Target, an ABM domain-containing protein from Rhodobacterales: MFVVTVTFTLKPGKRSAFLPLMVENASTSLRGEPGCQQFDVCLGDDPETVFLYEVYDDSMAFSAHLESAHFQSFDTAVADMIATKVVHQYSEVIR

Starting antibody Fv: VH: DVQLQESGPSLVKPSQTLSLTCSVTGDSVTDGYWSWIRKFPGNRLEYMGYVGPKGKTYYNPSLKSRISITRDTSKNQYYLDLNSVTTEDTATYYCANVNKGYWGQGTLVTVSA VL: DIVLTQSPATLSVTPGNSVSLSCRASQSVGILLHWYQQKSHESPRLLIKYASILESGIPSRFSGSGSGTDFTLSINSVETEDFGMYFCQQSVEKPLTFGGGTKLEIK

Here is the predicted structure of the unmutated complex.
């Protein structure tokens, strides 16, 4: 089990354009990636922050996500909307 | 302004290697996915492959091991090598960054004895 | 590979009239469907991304709709510069694939 968290801080006013693309990437990952177990798009009180909680079978499954056509399209499409992106990865998960 | 320009021979003999260069201005080949796409007579488009971040490549399985895509970041160029060509490889070849919507003008390559 | 089937193959129209071009995918592509225009002796030009998002600099008479397997490019009040080839492209899986195209020509 391999967990990835992503915190996006968006440029002002970009959430309405970002969110549909982010949701489509999440949905496509769940439908089309055998190794993608969970992909949550989380919104808090800050309209410019979007948090992702992603669960993969292993690090190879996450690598397959990064190499997918839908991720590469998404990543390019949203690049100009993002102020900062912080990624953390966890290979040990206790349940 | 981003511009992509293909260069290379317009005529290649069967069994030879087709080699093309894409010169990129206004953006860096170190960022994003830099592709080759060809258009056959009859308007069929085929995605051939890319060179992406850190030099990682993808090749369409239909081209098997005949294709190689490389880059030279100091010249801001990337290249296509297609080995063992036949007349079925006659097409207009484009360099492109599909995700950004950038396309070159295209270059017609004829494979003929 | 995902097959994109475009119809009609040729569409004749009098300038000022409106048209719709169809793209049908062999399996769901979600909204990861993009539209290009290619005029004679020109590079392909991105018109619509993600099924419905108009690319910057593209006239508002162009619009896109659809999701899943059925997509439409619409041109409201066709102008003479709009004649040429139109094709769809999916970005949901590798290899990226293109439709066979629709030729838009003057009636």
């Amino acid at each position: 089990m391999f967990v990835v968290t992503v915190t996006f801080t968006l440029k002002p006013g970009k959430r309405s354009a970002f969110l549909p693309l982010m949701v489509e990437n999440a949905s496509t990952s769940l439908r089309g990636e055998p190794g993608c177990q969970q992909f949550d798009v989380c919104l808090g009180d800050d309209p410019e922050t979007v948090f992702l909680y992603e669960v993969y079978d292993d690090s190879m499954a996450f690598s397959a996500h990064l190499e997918s056509a839908h991720f590469q399209s998404f990543d390019t499409a949203v690049a100009d909307m993002i102020a900062t992106k912080v990624v953390h990865q966890y290979s040990e998960v206790i349940r | 302004d981003v511009q992509l320009q293909e260069s290379g021979p317009s005529l290649v003999k069967p069994s030879q290697t087709l080699s093309l260069t894409c010169s990129v201005t206004g953006d860096s080949v170190t960022d994003g996915y830099w592709s080759w796409i060809r258009k056959f007579p009859g308007n069929r488009l085929e995605y051939m492959g890319y060179v992406g971040p850190k030099g990682k490549t993808y090749y369409n399985p239909s081209l098997k091991s005949r294709i190689s895509i490389t880059r030279d970041t100091s010249k801001n160029q990337y290249y296509l090598d297609l080995n063992s060509v036949t007349t079925e490889d006659t097409a207009t070849y484009y360099c492109a960054n599909v995700n950004k919507g950038y396309w070159g003008q295209g270059t017609l390559v004829t494979v003929s004895a | 590979d995902i097959v994109l089937t475009q119809s009609p193959a040729t569409l004749s129209v009098t300038p000022g009239n409106s048209v719709s071009l169809s793209c049908r995918a062999s399996q769901s592509v979600g909204i990861l469907l993009h539209w290009y225009q290619q005029k004679s002796h020109e590079s392909p030009r991105l018109l619509i991304k993600y099924a419905s998002i108009l690319e910057s600099g593209i006239p508002s008479r162009f619009s896109g709709s659809g999701s899943g397997t059925d997509f439409t490019l619409s041109i409201n009040s066709v102008e003479t510069e709009d004649f040429g080839m139109y094709f769809c492209q999916q970005s949901v899986e590798k290899p990226l694939t293109f439709g066979g195209g629709t030729k838009l020509e003057i009636k």

The site was a helical surface, with Leu21 and Glu24 on one stretch and Glu67 through Ala77 on another, mixing acidic, neutral polar and hydrophobic side chains. Antibody residues carry H: or L: for the heavy or light chain and are numbered sequentially along each; target residues have no prefix. All structures and changes in binding were computed, and none has been tested by experiment.

## Mutant 1

The run began with L:Y50S, L:S91M and L:K94T. In CDR-L2, L:Tyr50 had rested against Leu21, Ser73 and Ala77, hydrogen bonding to Ser73 and the Ser73–Phe74 backbone. In CDR-L3, L:Ser91 had bonded to Ser73 and the His70 backbone, and L:Lys94 to the Glu67 backbone while lying against Ala69.

Computed binding went down sharply, and the starting design remained the parent sequence. The complex could not be modeled reliably, leaving each mutation's share unknown.

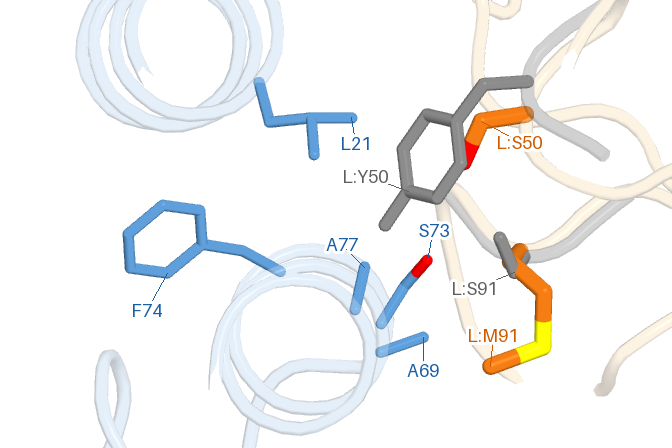
L:Y50S and L:S91M near Leu21, Ala69 and Ser73, with old side chains gray, new ones orange and target residues blue. Dashes in these pictures mark polar contacts in a single prediction; only those that persist from model to model count as bonds in the text.

## Mutant 2

H:K56R changed a CDR-H2 lysine that packed against Glu67 and formed a salt bridge with it, while L:I53L changed a CDR-L2 residue that grazed Leu21.

Computed binding went up, and both mutations entered the parent sequence. H:Arg56 kept the salt bridge, and L:Leu53 made no consistent contact in this model. Arginine's broad guanidinium group may suit the carboxylate better, but neither mutation was tested alone.

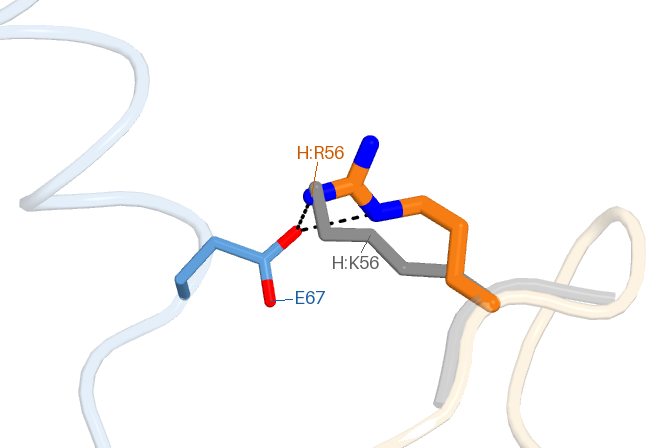
H:K56R beside the target's Glu67.

## Mutant 3

Next came L:Y50H with L:L96I. The tyrosine had packed against Leu21 and Ala77 and hydrogen bonded to Ser73; L:Leu96, in CDR-L3, had only brushed Ala69.

The pair sent computed binding far down and was discarded. No dependable pose emerged. Histidine, shorter and more polar, may have been a poor substitute against the hydrophobic residues.

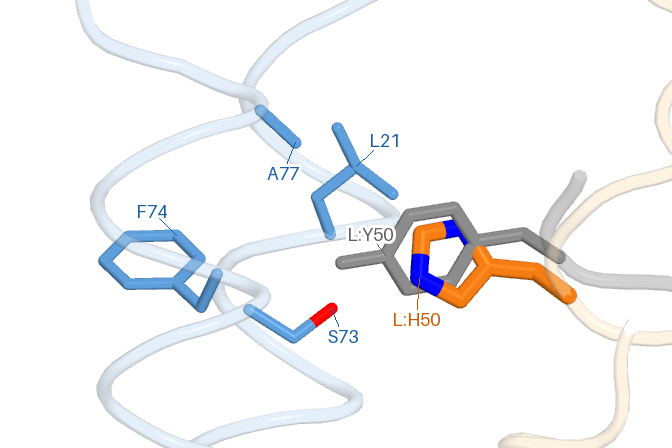
L:Y50H with Leu21, Ser73, Phe74 and Ala77.

## Mutant 4

This mutant combined H:P53K and H:K54S in CDR-H2 with H:N99L in CDR-H3. Of the old residues, only H:Asn99 had steadily touched the target, at Ser73 and Thr76.

Computed binding rose, and all three were carried forward. H:Lys53 formed a salt bridge with Asp75, H:Leu99 lay against Gln72, Ser73 and Thr76, and H:Ser54 found no lasting partner. The new charge pair, the leucine's nonpolar packing or both could explain the gain.

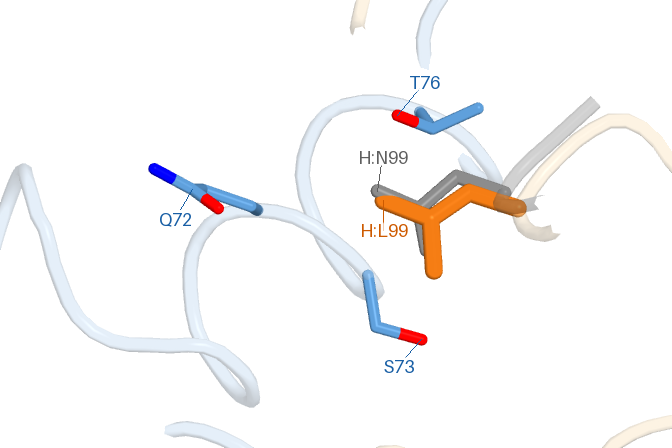
H:N99L alongside Gln72, Ser73 and Thr76.

## Mutant 5

H:V98P replaced a CDR-H3 valine that had no regular contact with the target.

With this single change computed binding went up, and the proline joined the parent sequence. It made no steady contact either, but H:Tyr33 now packed against and hydrogen bonded to Asp75, and H:Tyr50 packed against Gln72. Meanwhile H:Leu99 lost its packing on Gln72, H:Lys100 its packing on Thr76, and L:Tyr50 its bond to the Ser73 backbone. Proline restricts the backbone, so it may have acted indirectly by setting the loop's shape.

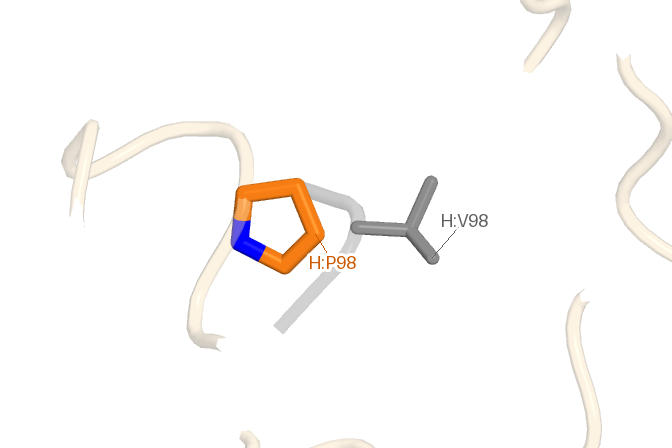
H:V98P, with no target residue near enough to be drawn.

## Mutant 6

H:R56H, H:L99D and L:I31V came together. H:Arg56 had paired with Glu67, H:Leu99 had covered Ser73 and Thr76, and L:Ile31 in CDR-L1 had held Glu24 through packing and a backbone hydrogen bond.

Computed binding fell steeply, so the parent sequence stood. There was no trustworthy pose to inspect, but losing a positive charge and adding a negative one would plausibly be costly against this acidic site.

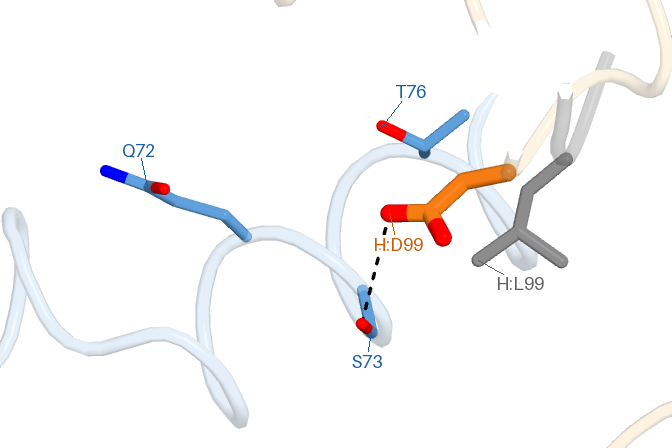
H:L99D with Gln72, Ser73 and Thr76.

## Mutant 7

L:Y50M was made alone. In the parent sequence, the tyrosine lay against Leu21 and Ala77 and hydrogen bonded to Ser73 and the Phe74 backbone.

Computed binding went down, and the tyrosine stayed. Methionine packed against Leu21, Ser73 and Ala77 without the hydrogen bonds, and the neighboring framework residue L:Lys49 lost its bond to the Ala77 backbone. Hydrophobic packing apparently did only part of the tyrosine's job.

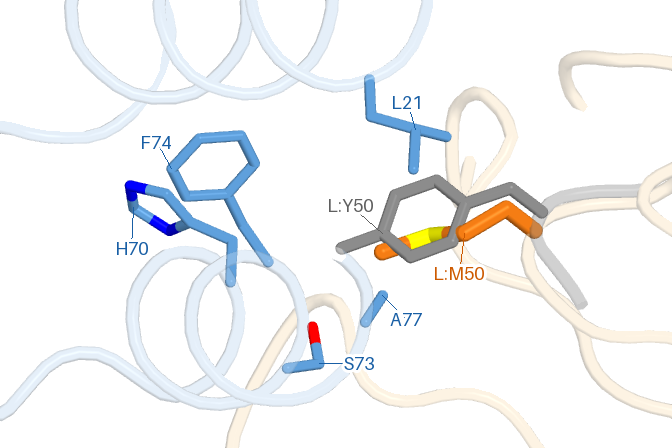
L:Y50M among Leu21, Ser73, Phe74 and Ala77.

## Mutant 8

H:Y33F and L:Y50F each removed a hydroxyl. H:Tyr33, in CDR-H1, had packed against Gln72 and Asp75 and bonded to the latter; L:Tyr50 had bonded to Ser73 and the Phe74 backbone.

The result was lower computed binding, and neither was kept. H:Phe33 retained only Gln72, while L:Phe50 packed much as methionine had. L:Ser91 gained a backbone bond to His70, and L:Lys49 lost its bond to Ala77. The missing hydroxyls probably explain the decline, in unknown proportion.

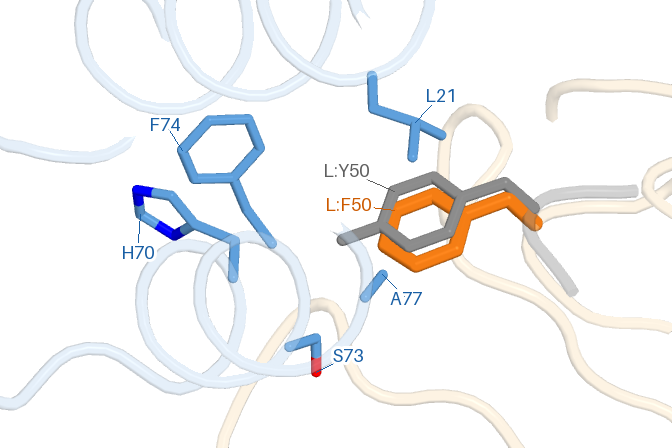
L:Y50F among Leu21, Ser73, Phe74 and Ala77.

## Mutant 9

H:R56S replaced the arginine paired with Glu67, and L:S91Q the serine hydrogen bonded to Ser73.

Computed binding dropped, leaving the parent sequence unchanged. H:Ser56 had no stable contact. L:Gln91 packed against Ala69 and Ser73 and bonded to Gln72 and the His70 backbone, while L:His34 picked up a bond to Ser73. Other light-chain contacts shifted, with losses at Leu21, Ala69 and Ala77. The lost salt bridge or this rearrangement may have outweighed the additions.

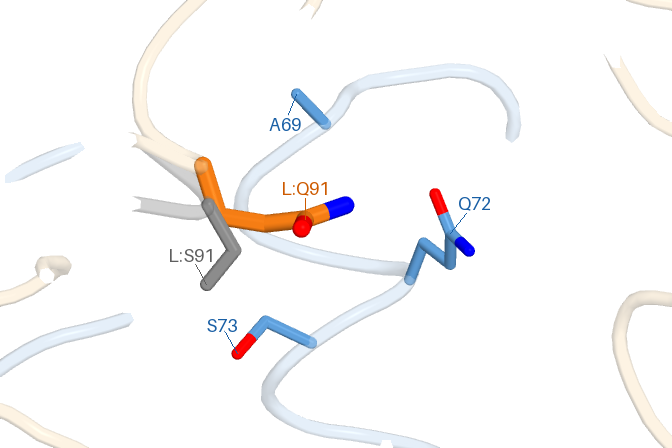
L:S91Q beside Ala69, Gln72 and Ser73.

## Mutant 10

L:K94N shortened the residue that bonded to the Glu67 backbone and lay across Ala69.

This brought computed binding down, and the lysine was retained. Asparagine only skimmed both residues; elsewhere H:Tyr33 lost its packing on Asp75 and H:Lys100 regained Thr76. Lysine's reach seems to matter here, and its charge may also help near Glu67.

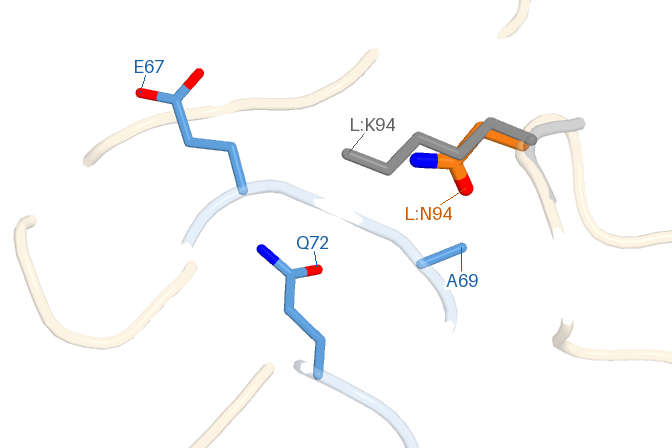
L:K94N near Glu67, Ala69 and Gln72.

## Mutant 11

L:Y50N put a small amide in place of the ring that spanned Leu21 and Ala77 and bonded to Ser73 and Phe74.

Computed binding went far down, and the mutant was set aside. It could not be placed on the target with confidence. Asparagine can hydrogen bond, but presumably lacked the tyrosine's length and nonpolar surface.

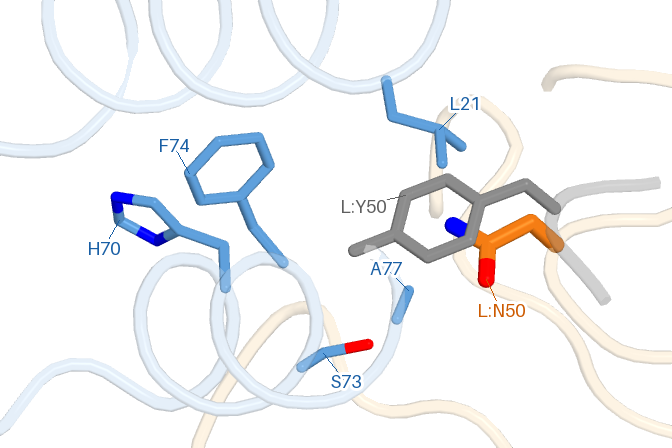
L:Y50N with Leu21, Ser73, Phe74 and Ala77.

## Mutant 12

L:Y50W offered a larger ring where tyrosine had met Leu21, Ser73, Phe74 and Ala77.

A large fall in computed binding followed, so tyrosine remained. Tryptophan packed against all of those residues and Glu24 too, but the hydrogen bonds disappeared, as did the one from L:Lys49 to Ala77. Since methionine also lacked them and cost less, the indole's bulk probably added a penalty.

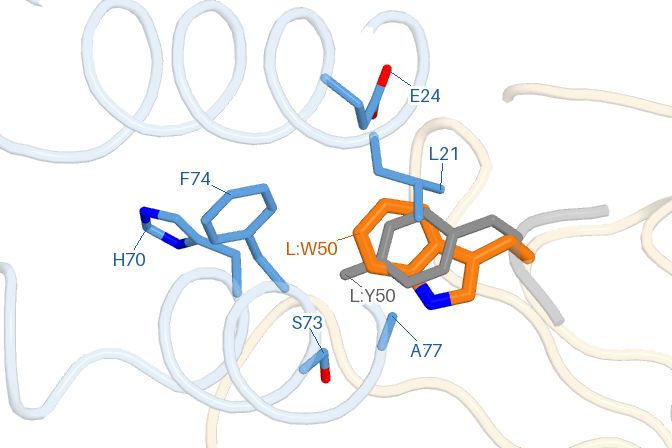
L:Y50W among Leu21, Glu24, Ser73, Phe74 and Ala77.

## Mutant 13

L:Y50N returned, now with H:K100G in CDR-H3. The lysine had lightly touched Thr76, whereas the tyrosine had bridged Leu21 and the Ser73–Ala77 stretch.

Computed binding again went down heavily, and both were dropped. H:Gly100 stayed marginal at Thr76, L:Asn50 kept only the packing on Leu21, and L:Lys49 let go of Ala77. Given mutant 11, the asparagine alone could account for the loss.

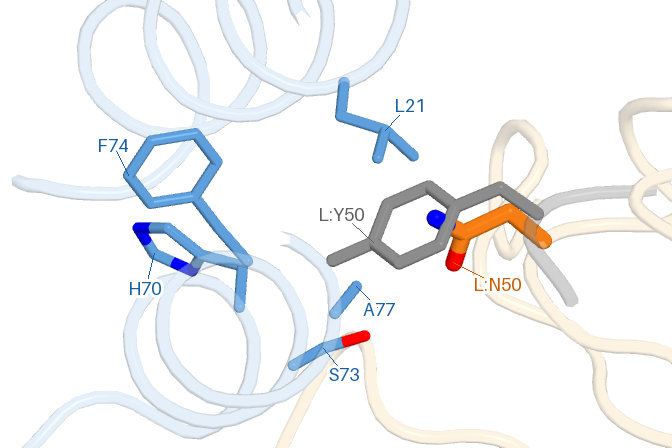
L:Y50N in this mutant, near Leu21, His70, Ser73 and Ala77.

## Mutant 14

The mutations here were H:Y50I, L:L32S and L:E93P. H:Tyr50, in CDR-H2, had packed against and bonded to Gln72; L:Leu32, in CDR-L1, had rested on Glu24 and His70; and L:Glu93 had grazed Ala69.

Together they drove computed binding far down, and none was adopted. H:Ile50 hardly reached Gln72, L:Ser32 traded its packing for a hydrogen bond to Glu24, and L:Pro93 remained peripheral. L:Tyr50 also lost its bond to Ser73. Shrinking two interface side chains was the likeliest cause.

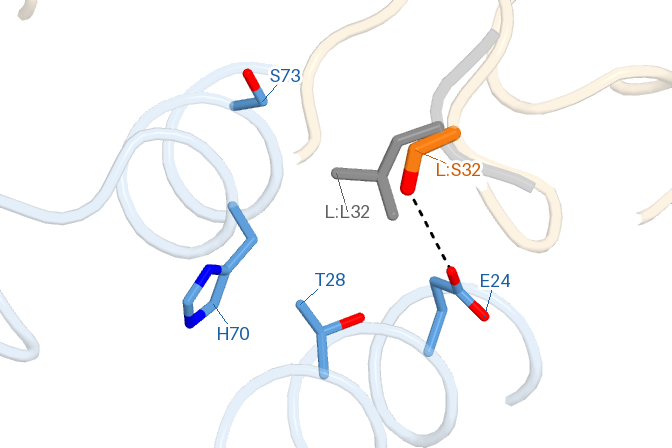
L:L32S with Glu24, Thr28, His70 and Ser73.

## Mutant 15

L:L32R introduced a positive charge where leucine had packed against Glu24 and His70.

Computed binding plunged, and the parent sequence kept its leucine. No reliable complex was obtained. Despite the nearby glutamate, this spot may need a compact nonpolar side chain and have too little room for arginine.

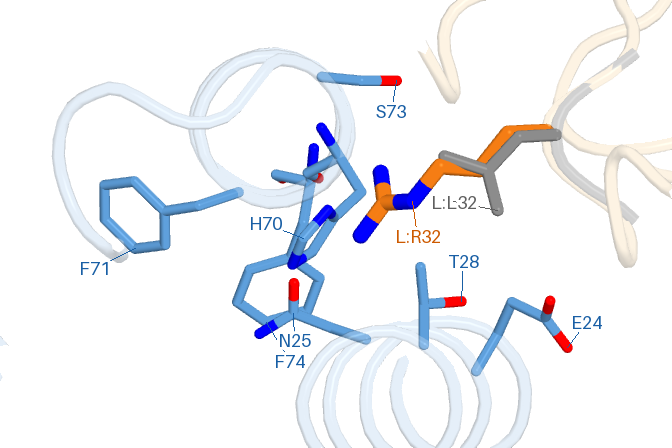
L:L32R laid onto the parent sequence's pose, near Glu24, Asn25, Thr28 and His70.

## Mutant 16

H:Y33F was paired with L:G30R in CDR-L1. The tyrosine had engaged Gln72 and Asp75, and the glycine had just brushed Glu24.

Computed binding went down, and the pair was not kept. H:Phe33 again lost Asp75. L:Arg30 packed along Glu24, Ser27 and Thr28, with a salt bridge to Glu24 and a hydrogen bond to Thr28, but sat near the target's positive Arg31. The L:Ile31 backbone bond to Glu24 vanished, along with contacts at Ala69 and Ala77. These losses, charge repulsion and the missing hydroxyl could each have contributed.

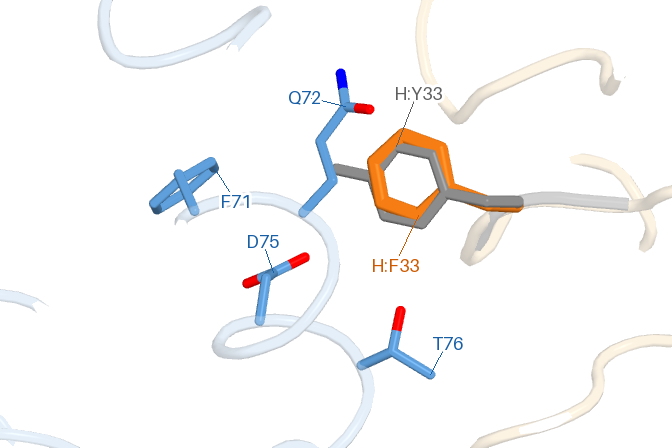
H:Y33F beside Phe71, Gln72, Asp75 and Thr76.

## Mutant 17

L:G30P and L:V92T altered residues with only glancing contacts, the glycine at Glu24 and the CDR-L3 valine at Thr28, Ala69 and His70.

Computed binding fell a long way, and the parent sequence held. The new residues also touched only lightly, but L:Ile31 lost its backbone bond to Glu24. Proline may have distorted CDR-L1, though the contacts hardly explain so large a drop.

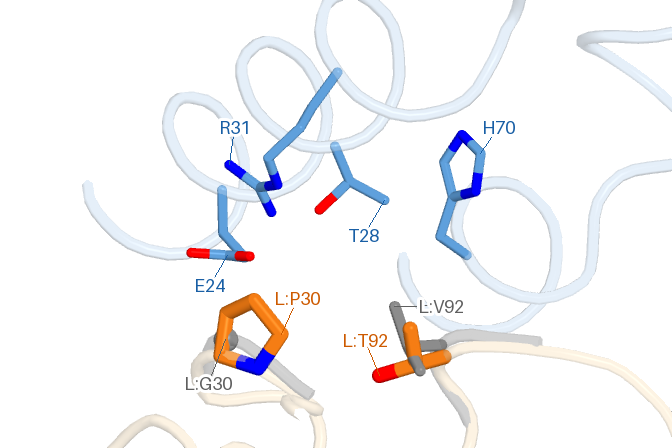
L:V92T and L:G30P near Glu24, Thr28, Arg31 and His70.

## Mutant 18

L:S91N enlarged the serine that hydrogen bonded to Ser73.

Computed binding moved down, and serine was retained. Asparagine packed against Ser73 and bonded to Gln72 and the Ala69 and His70 backbones. L:Leu32 and L:His34 gained contacts too, but H:Tyr50 lost its bond to Gln72 and L:Lys49 its bond to Ala77. As with glutamine, the larger side chain seems to have made new contacts at the expense of existing ones.

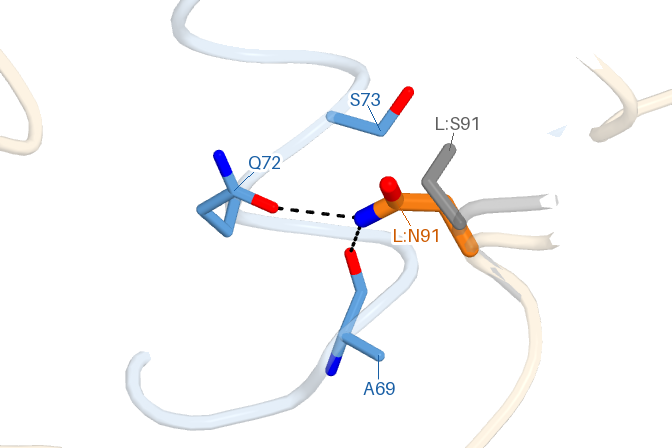
L:S91N beside Ala69, Gln72 and Ser73.

## What the predictions favored

The best design was mutant 5, carrying H:P53K, H:K54S, H:K56R, H:V98P, H:N99L and L:I53L, with computed binding far above the start.

Final sequence: VH: DVQLQESGPSLVKPSQTLSLTCSVTGDSVTDGYWSWIRKFPGNRLEYMGYVGKSGRTYYNPSLKSRISITRDTSKNQYYLDLNSVTTEDTATYYCANPLKGYWGQGTLVTVSA VL: DIVLTQSPATLSVTPGNSVSLSCRASQSVGILLHWYQQKSHESPRLLIKYASLLESGIPSRFSGSGSGTDFTLSINSVETEDFGMYFCQQSVEKPLTFGGGTKLEIK

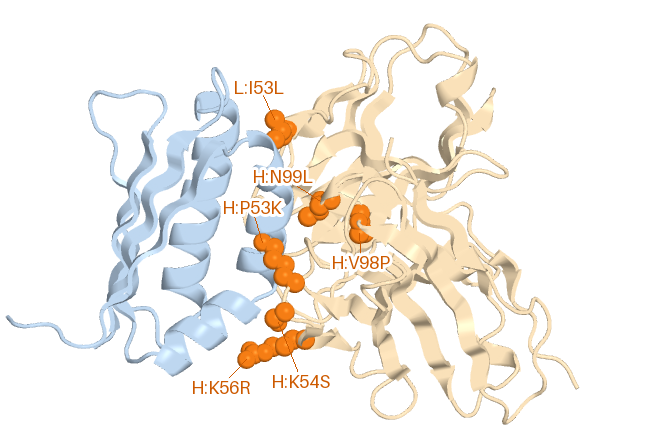
The whole final complex, with the target pale blue, the binder pale orange and side chains that differ from the start as orange spheres.

On the light chain, the predictions favored L:Tyr50, which combined packing on Leu21 and Ala77 with hydrogen bonds to Ser73 and the Phe74 backbone. Around it they preferred nonpolar L:Leu32 against Glu24 and His70, small L:Ser91 at Ser73, and long L:Lys94 reaching the Glu67 backbone. L:Gly30 may help preserve the L:Ile31 backbone bond to Glu24. In the final model, L:Lys49 also bonded to the Ala77 backbone and L:Leu53 covered Ala17 and Leu21.

On the heavy chain, where the evidence came mostly from combined mutations, they favored positive H:Lys53 and H:Arg56 facing Asp75 and Glu67, and H:Tyr33 and H:Tyr50 hydrogen bonding to Asp75 and Gln72. Nonpolar H:Leu99 lay over Ser73 and Thr76 beside H:Pro98, the only change shown to raise computed binding by itself.

The predictions argued against replacing L:Tyr50, enlarging L:Ser91, shortening L:Lys94 or putting arginine in place of L:Leu32, and less directly against making the heavy-chain loops more negative. Additional contacts were no guarantee of higher computed binding when established hydrogen bonds were lost along the way.